# Mutations in a minibinder against nogalonic acid methyl ester cyclase

The binder covers one target helix and several loops, a surface where aromatic, methionine and proline side chains lie among charged residues. The target is nogalonic acid methyl ester cyclase / aklanonic acid methyl ester cyclase from the Terrabacteria group, and the binder is a helical protein of 75 residues. Every structure and binding outcome described here is computed rather than measured.

Target sequence: MAAEQNKQVFRRVIEEGFDKGNLDALDGCFSPTYTEHQFDLPSTLEEFKGSIRYLRDTFAPFSLTIEDMITDGDKVWARMTGRGTHSKEFMGRPPTGKSFAITVIDICRFEQGKIVEHWGVPDRFHQLAQLGLLPKPPQ

Starting binder sequence: RSPIEKAIELLEAFDAKFGEKLTEKNKEHLKRLMEKGERIKAEIEANPSKSMLGVDFLGVVILDLIDILYDEMAQ

All mutations are in the binder. Each mutant is made from and compared with the reference, the best design so far, which changes only where stated.

## p.Asp56Ser

Binder Asp56, in helix 3, rests against target Tyr54 and hydrogen-bonds to both Tyr54 and the Met91 backbone. With serine, the design is predicted to bind worse. No reliable bound arrangement emerges, so it is only an inference that serine is too short to bridge these partners.

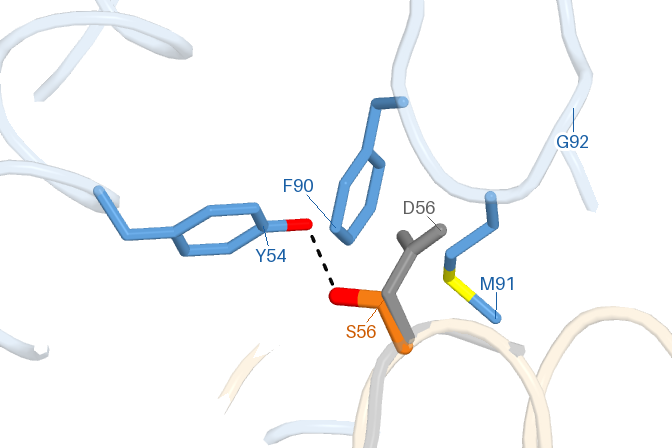
Close-up of p.Asp56Ser, with the old side chain gray, the new one orange and target Tyr54, Phe90, Met91 and Gly92 blue. These views use one predicted model apiece and draw its polar contacts as dashes; the discussion ignores those that don't recur across predictions.

## p.Ser49Gly

Ser49, in a binder loop, only grazes target Glu46, Glu47, Gly50 and Arg53. The glycine mutant is predicted to bind far better and becomes the reference. Gly49 makes a backbone hydrogen bond to target Glu47, and binder Pro48 settles against target Glu46. Glycine's backbone freedom probably lets the loop fit the target helix more closely.

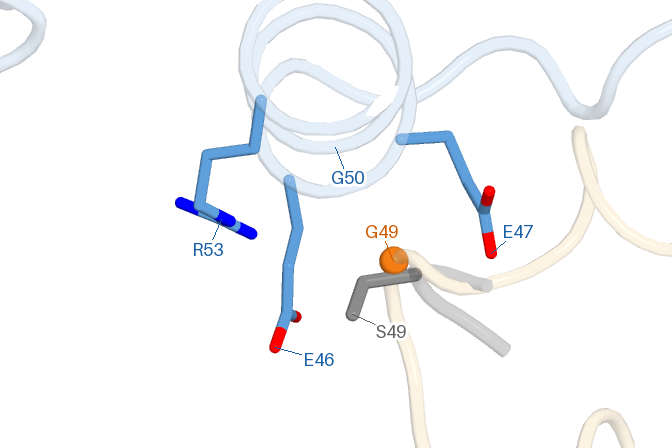
The p.Ser49Gly site with target Glu46, Glu47, Gly50 and Arg53.

## p.Tyr70Val

Binder Tyr70, late in helix 3, lies along target Lys136, Pro137 and Pro138. The predicted effect of valine is negative. Only the Pro138 contact survives, suggesting that a small side chain cannot span this proline-rich stretch.

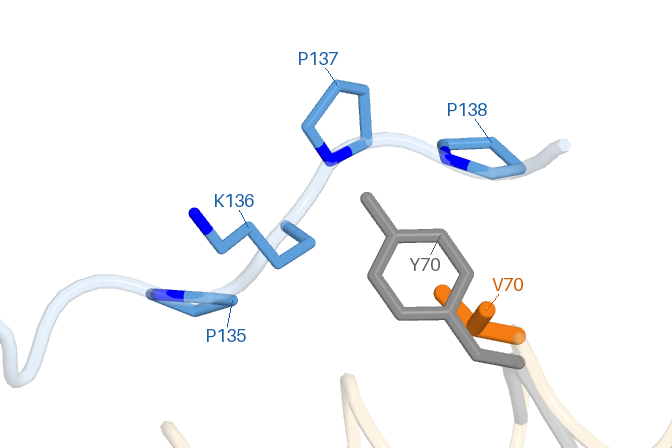
The p.Tyr70Val site with target Pro135 through Pro138.

## p.Leu63Thr

Leu63, in binder helix 3, nestles against target Met91, Arg93 and Pro135. This mutant is predicted to bind worse. Thr63 retains only Pro135, and the lost nonpolar packing is a likely cause. Binder Asp56 also gives up its hydrogen bond to target Met91, while gaining contacts with target Phe90 and Arg124.

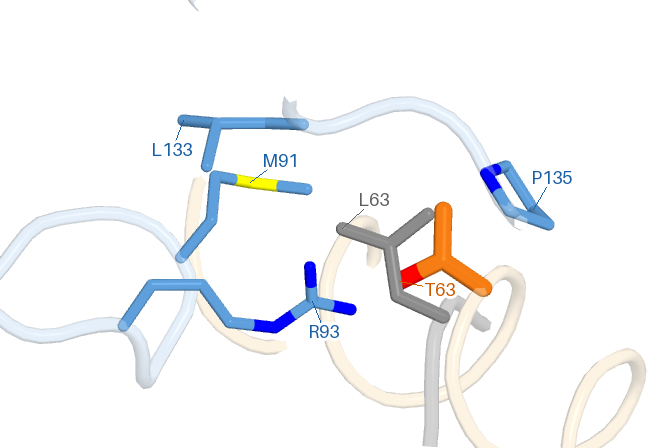
The p.Leu63Thr site with target Met91, Arg93, Leu133 and Pro135.

## p.Lys36His

From binder helix 2, Lys36 forms a salt bridge with target Glu89. Histidine has a negative predicted effect. It makes no lasting target contact, probably because it is shorter and mostly uncharged.

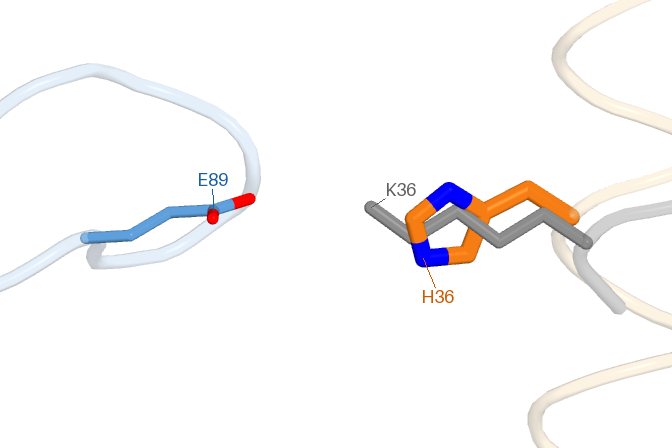
The p.Lys36His site with target Glu89.

## p.Lys36Ser

Serine replaces the same binder lysine, the partner of target Glu89. The resulting design is predicted to bind worse. Like histidine, Ser36 holds no steady contact with the target, which points to a need for reach and positive charge.

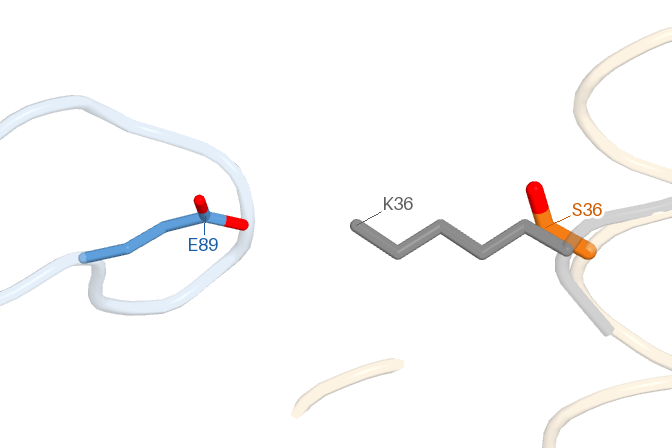
The p.Lys36Ser site with target Glu89.

## p.Met52Phe

Binder Met52, early in helix 3, sits among target Phe39, Leu41, Ser51 and Tyr54. Phenylalanine leaves predicted binding about the same. The ring keeps these partners, so the patch seems to accept either large hydrophobic residue. Added packing of binder Leu53 on target Tyr54 and binder Val55 on target Leu41 brings no evident benefit.

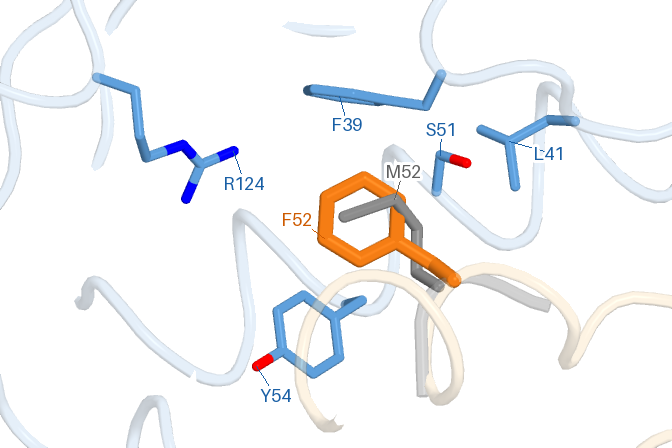
The p.Met52Phe site with target Phe39, Leu41, Ser51, Tyr54 and Arg124.

## p.Gly49Arg

Binder Gly49 has a backbone hydrogen bond to target Glu47. With arginine there, the mutant is predicted to bind far worse. Arg49 leans on target Glu46 but comes close to the like-charged target Arg53, and binder positions 49 and 51 both lose their backbone bonds to Glu47. Repulsion and a less adaptable loop probably both contribute.

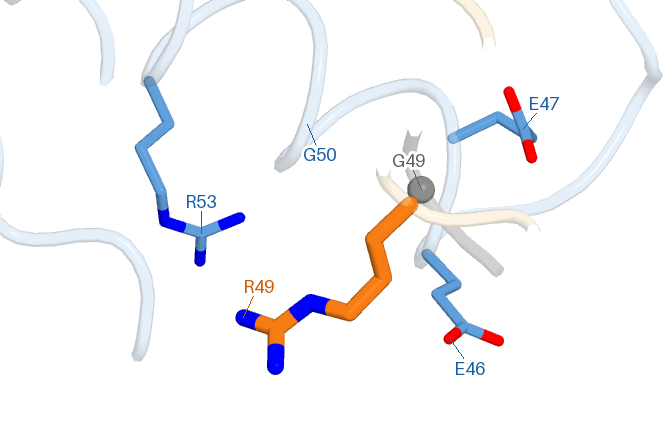
The p.Gly49Arg site with target Glu46, Glu47, Gly50 and Arg53.

## p.Ser51Arg

Binder Ser51, at the start of helix 3, touches target Pro42 and hydrogen-bonds to target Glu47 through both backbone and side chain. The predicted effect of arginine is strongly negative. Arg51 forms a salt bridge with Glu47 and bonds to the backbone of target Leu41 and Pro42, but serine's paired bonds disappear. Binder Pro48, Met52 and Asp56 also lose contacts, suggesting that the added bulk shifts the binder.

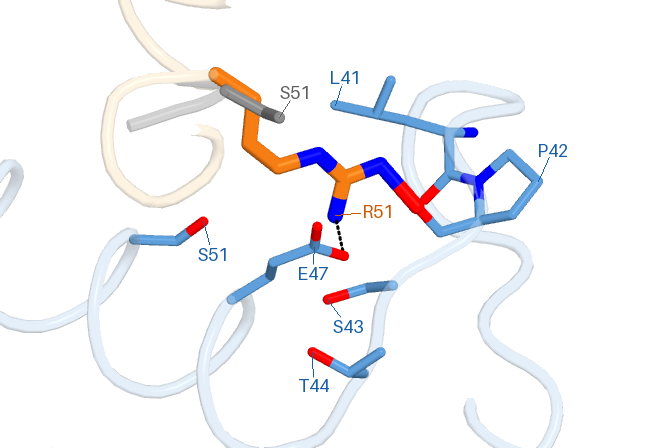
The p.Ser51Arg site with target Leu41, Pro42, Ser43 and Glu47.

## p.Ser51Tyr

Tyrosine takes the place of binder Ser51, which contacts target Pro42 and Glu47. This design is predicted to bind far worse. Tyr51 lies against target Leu41 and Pro42, bonds to the target Asp40 backbone and keeps its own backbone bond to Glu47. The side-chain bond to Glu47 is gone, so both mutants suggest that a small, closely placed hydroxyl matters here.

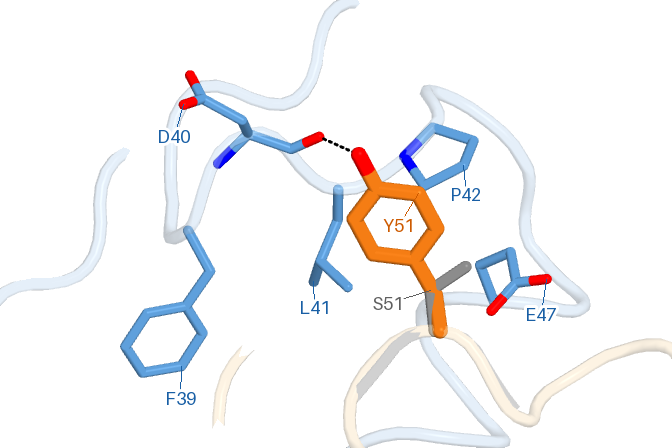
The p.Ser51Tyr site with target Phe39, Asp40, Leu41, Pro42 and Glu47.

## p.Val60Gln

Midway along binder helix 3, Val60 touches target Met91. Glutamine has a strongly positive predicted effect, and this mutant becomes the reference. Gln60 covers both Met91 and Gly92 of the target. No new hydrogen bond appears, so the gain may reflect longer reach and a side chain better suited to a helix than beta-branched valine.

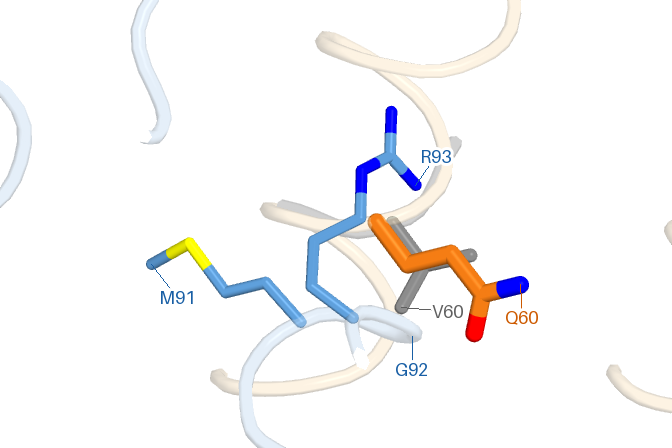
The p.Val60Gln site with target Met91, Gly92 and Arg93.

## p.Leu63Tyr

Binder Leu63 still contacts target Met91, Arg93 and Pro135. The tyrosine mutant is predicted to bind worse. Tyr63 keeps these partners, adds target Leu133 and Leu134, and bonds to the Leu133 backbone, but binder Tyr70 loses target Pro135 and Lys136. The larger ring may push this target segment away from Tyr70.

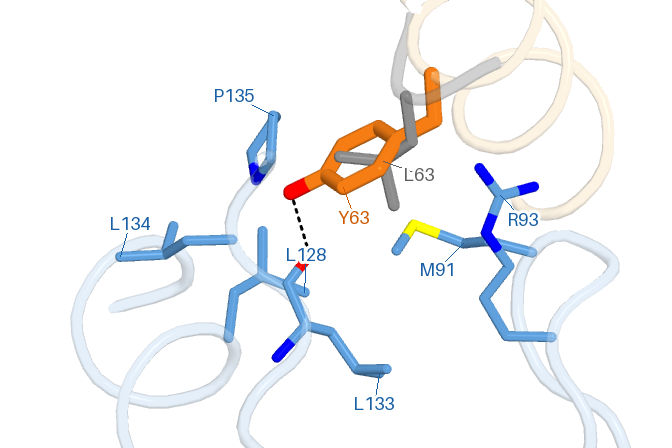
The p.Leu63Tyr site with target Met91, Arg93, Leu133, Leu134 and Pro135.

## p.Pro48Lys

In the current reference, binder loop residue Pro48 only brushes target Glu46 and Glu47. The predicted effect of lysine is neutral. Lys48 stays equally peripheral and forms no salt bridge, which may be why its charge adds nothing.

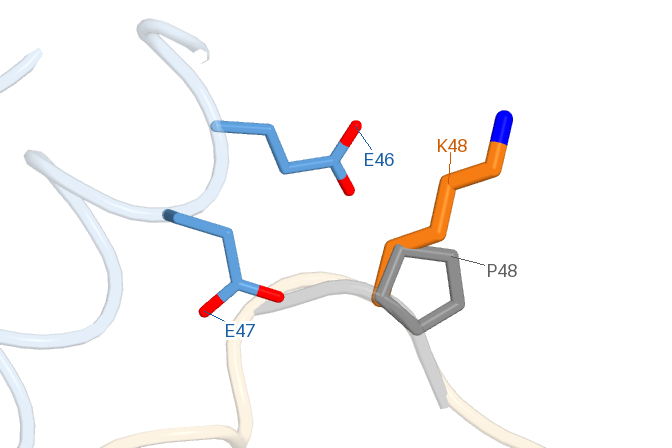
The p.Pro48Lys site with target Glu46 and Glu47.

## p.Tyr70Phe

Binder Tyr70 spans target Pro135 through Pro138 in this reference. With phenylalanine, the design is predicted to bind about as well. Phe70 keeps all but Pro135, implying that the ring matters more than the hydroxyl.

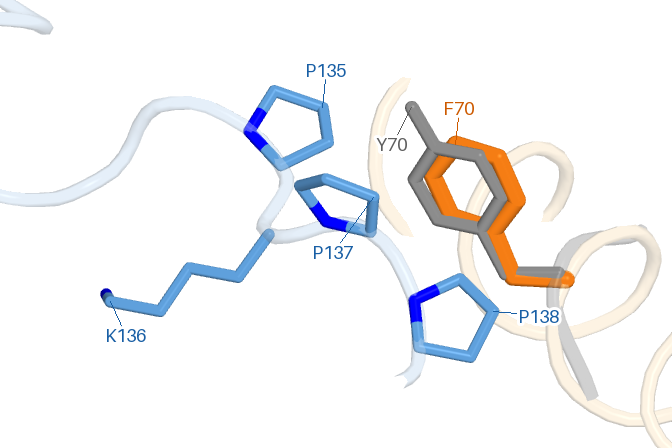
The p.Tyr70Phe site with target Pro135 through Pro138.

## p.Asp64Trp

Asp64, in binder helix 3, forms a salt bridge with target Arg93. For tryptophan, the predicted effect is negative. Trp64 finds no stable target partner, and binder Tyr70 slips off target Pro135. Bulk apparently cannot replace the charge pair.

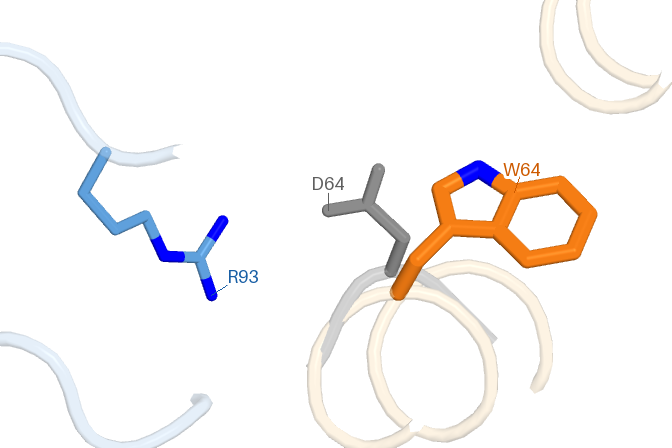
The p.Asp64Trp site with target Arg93.

## p.Lys50Tyr

Binder loop residue Lys50 has only glancing contact with target Glu47. Predicted binding is essentially unchanged with tyrosine. Tyr50 scarcely reaches Glu47 either, so this side chain probably contributes little to the interface.

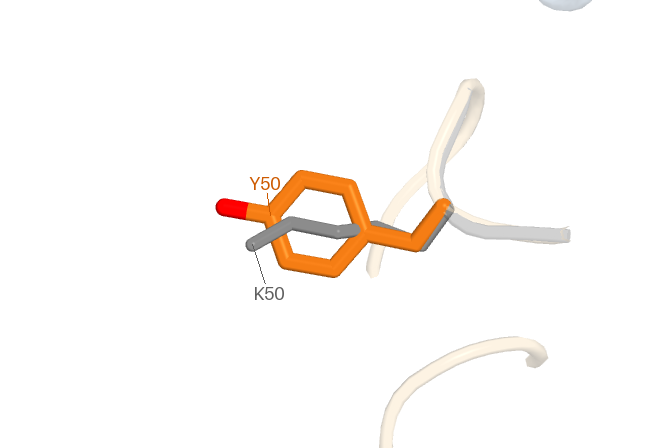
The p.Lys50Tyr site, with no target residue near enough to be drawn.

## p.Val55Ala

Val55, in binder helix 3, rests on target Phe39. The alanine mutant is predicted to bind much like the reference. Ala55 has no persistent target contact, and the loss may be tolerated because binder Met52 also covers Phe39.

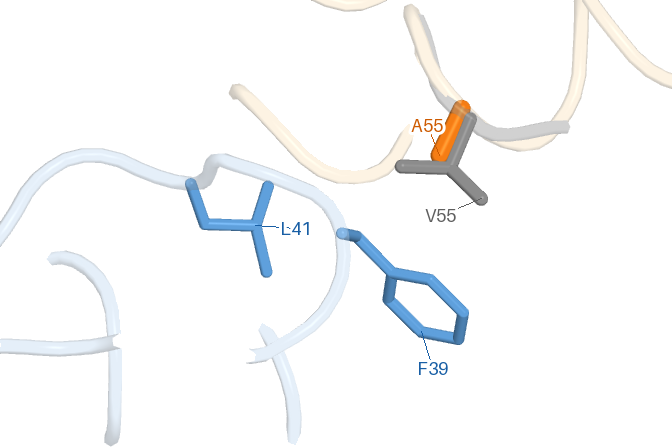
The p.Val55Ala site with target Phe39 and Leu41.

## p.Gln60Met

Binder Gln60 lies over target Met91 and Gly92. Methionine makes no appreciable difference to predicted binding. It keeps both contacts, supporting the idea that length and shape count for more than the amide.

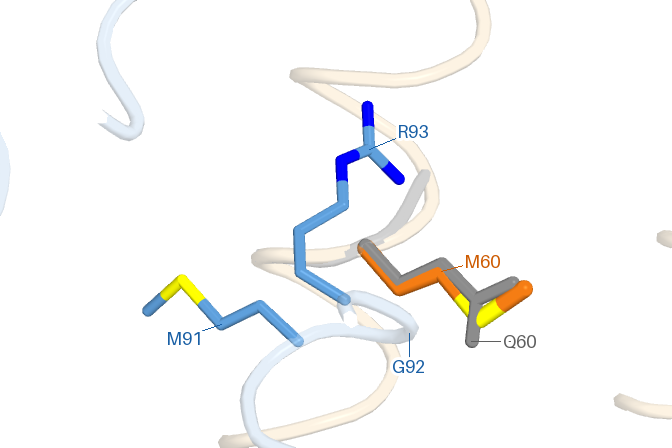
The p.Gln60Met site with target Met91, Gly92 and Arg93.

## p.Gln60Glu

Glutamate puts a charge where binder Gln60 meets target Met91 and Gly92. The predicted effect is about neutral. Glu60 preserves the packing, which seems to matter more than its closeness to the like-charged target Glu89.

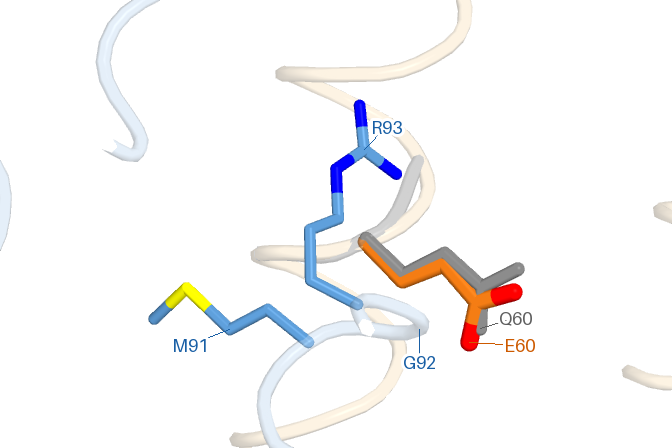
The p.Gln60Glu site with target Met91, Gly92 and Arg93.

## p.Ser49Gly/p.Val60Gln

The best design overall carries p.Ser49Gly/p.Val60Gln. It is predicted to bind far better than the starting binder, and its interface is modelled with confidence.

Final binder sequence: RSPIEKAIELLEAFDAKFGEKLTEKNKEHLKRLMEKGERIKAEIEANPGKSMLGVDFLGQVILDLIDILYDEMAQ

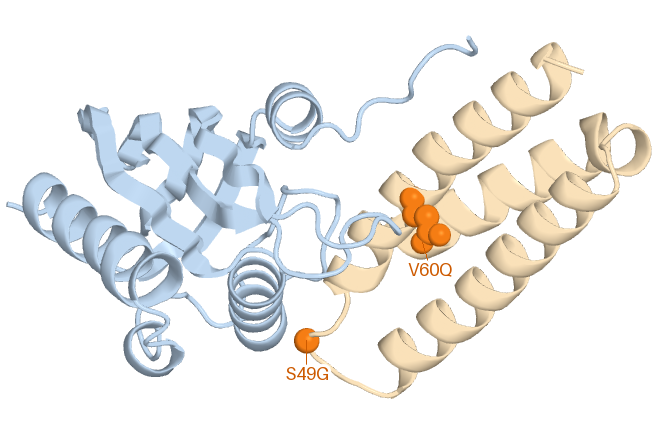
The whole final complex, with the target pale blue, the binder pale orange and the p.Ser49Gly/p.Val60Gln positions as orange spheres.

## What this target wants from a binder

The predictions favor an interface carried by binder helix 3 and the loop before it. Beside target Glu47, they favor small residues that permit close hydrogen bonding: glycine at binder position 49 and serine at 51. Along the helix, they favor methionine or phenylalanine at 52, aspartate at 56, a long side chain such as glutamine, methionine or glutamate at 60, leucine at 63 and an aromatic ring at 70. Binder Lys36 and Asp64 supply the preferred charges opposite target Glu89 and Arg93. Binder Ile66 and Asp67 also contact the target but are untested, while positions 48, 50 and 55 each tolerate the one replacement tried.

The predictions disfavor arginine at binder position 49, bulk at 51, breaking the salt bridges at 36 or 64, shrinking 56 or 70, valine at 60, and either threonine or tyrosine at 63. Extra contacts alone are a poor guide, since a larger side chain can gain partners while disturbing existing ones and lowering predicted binding.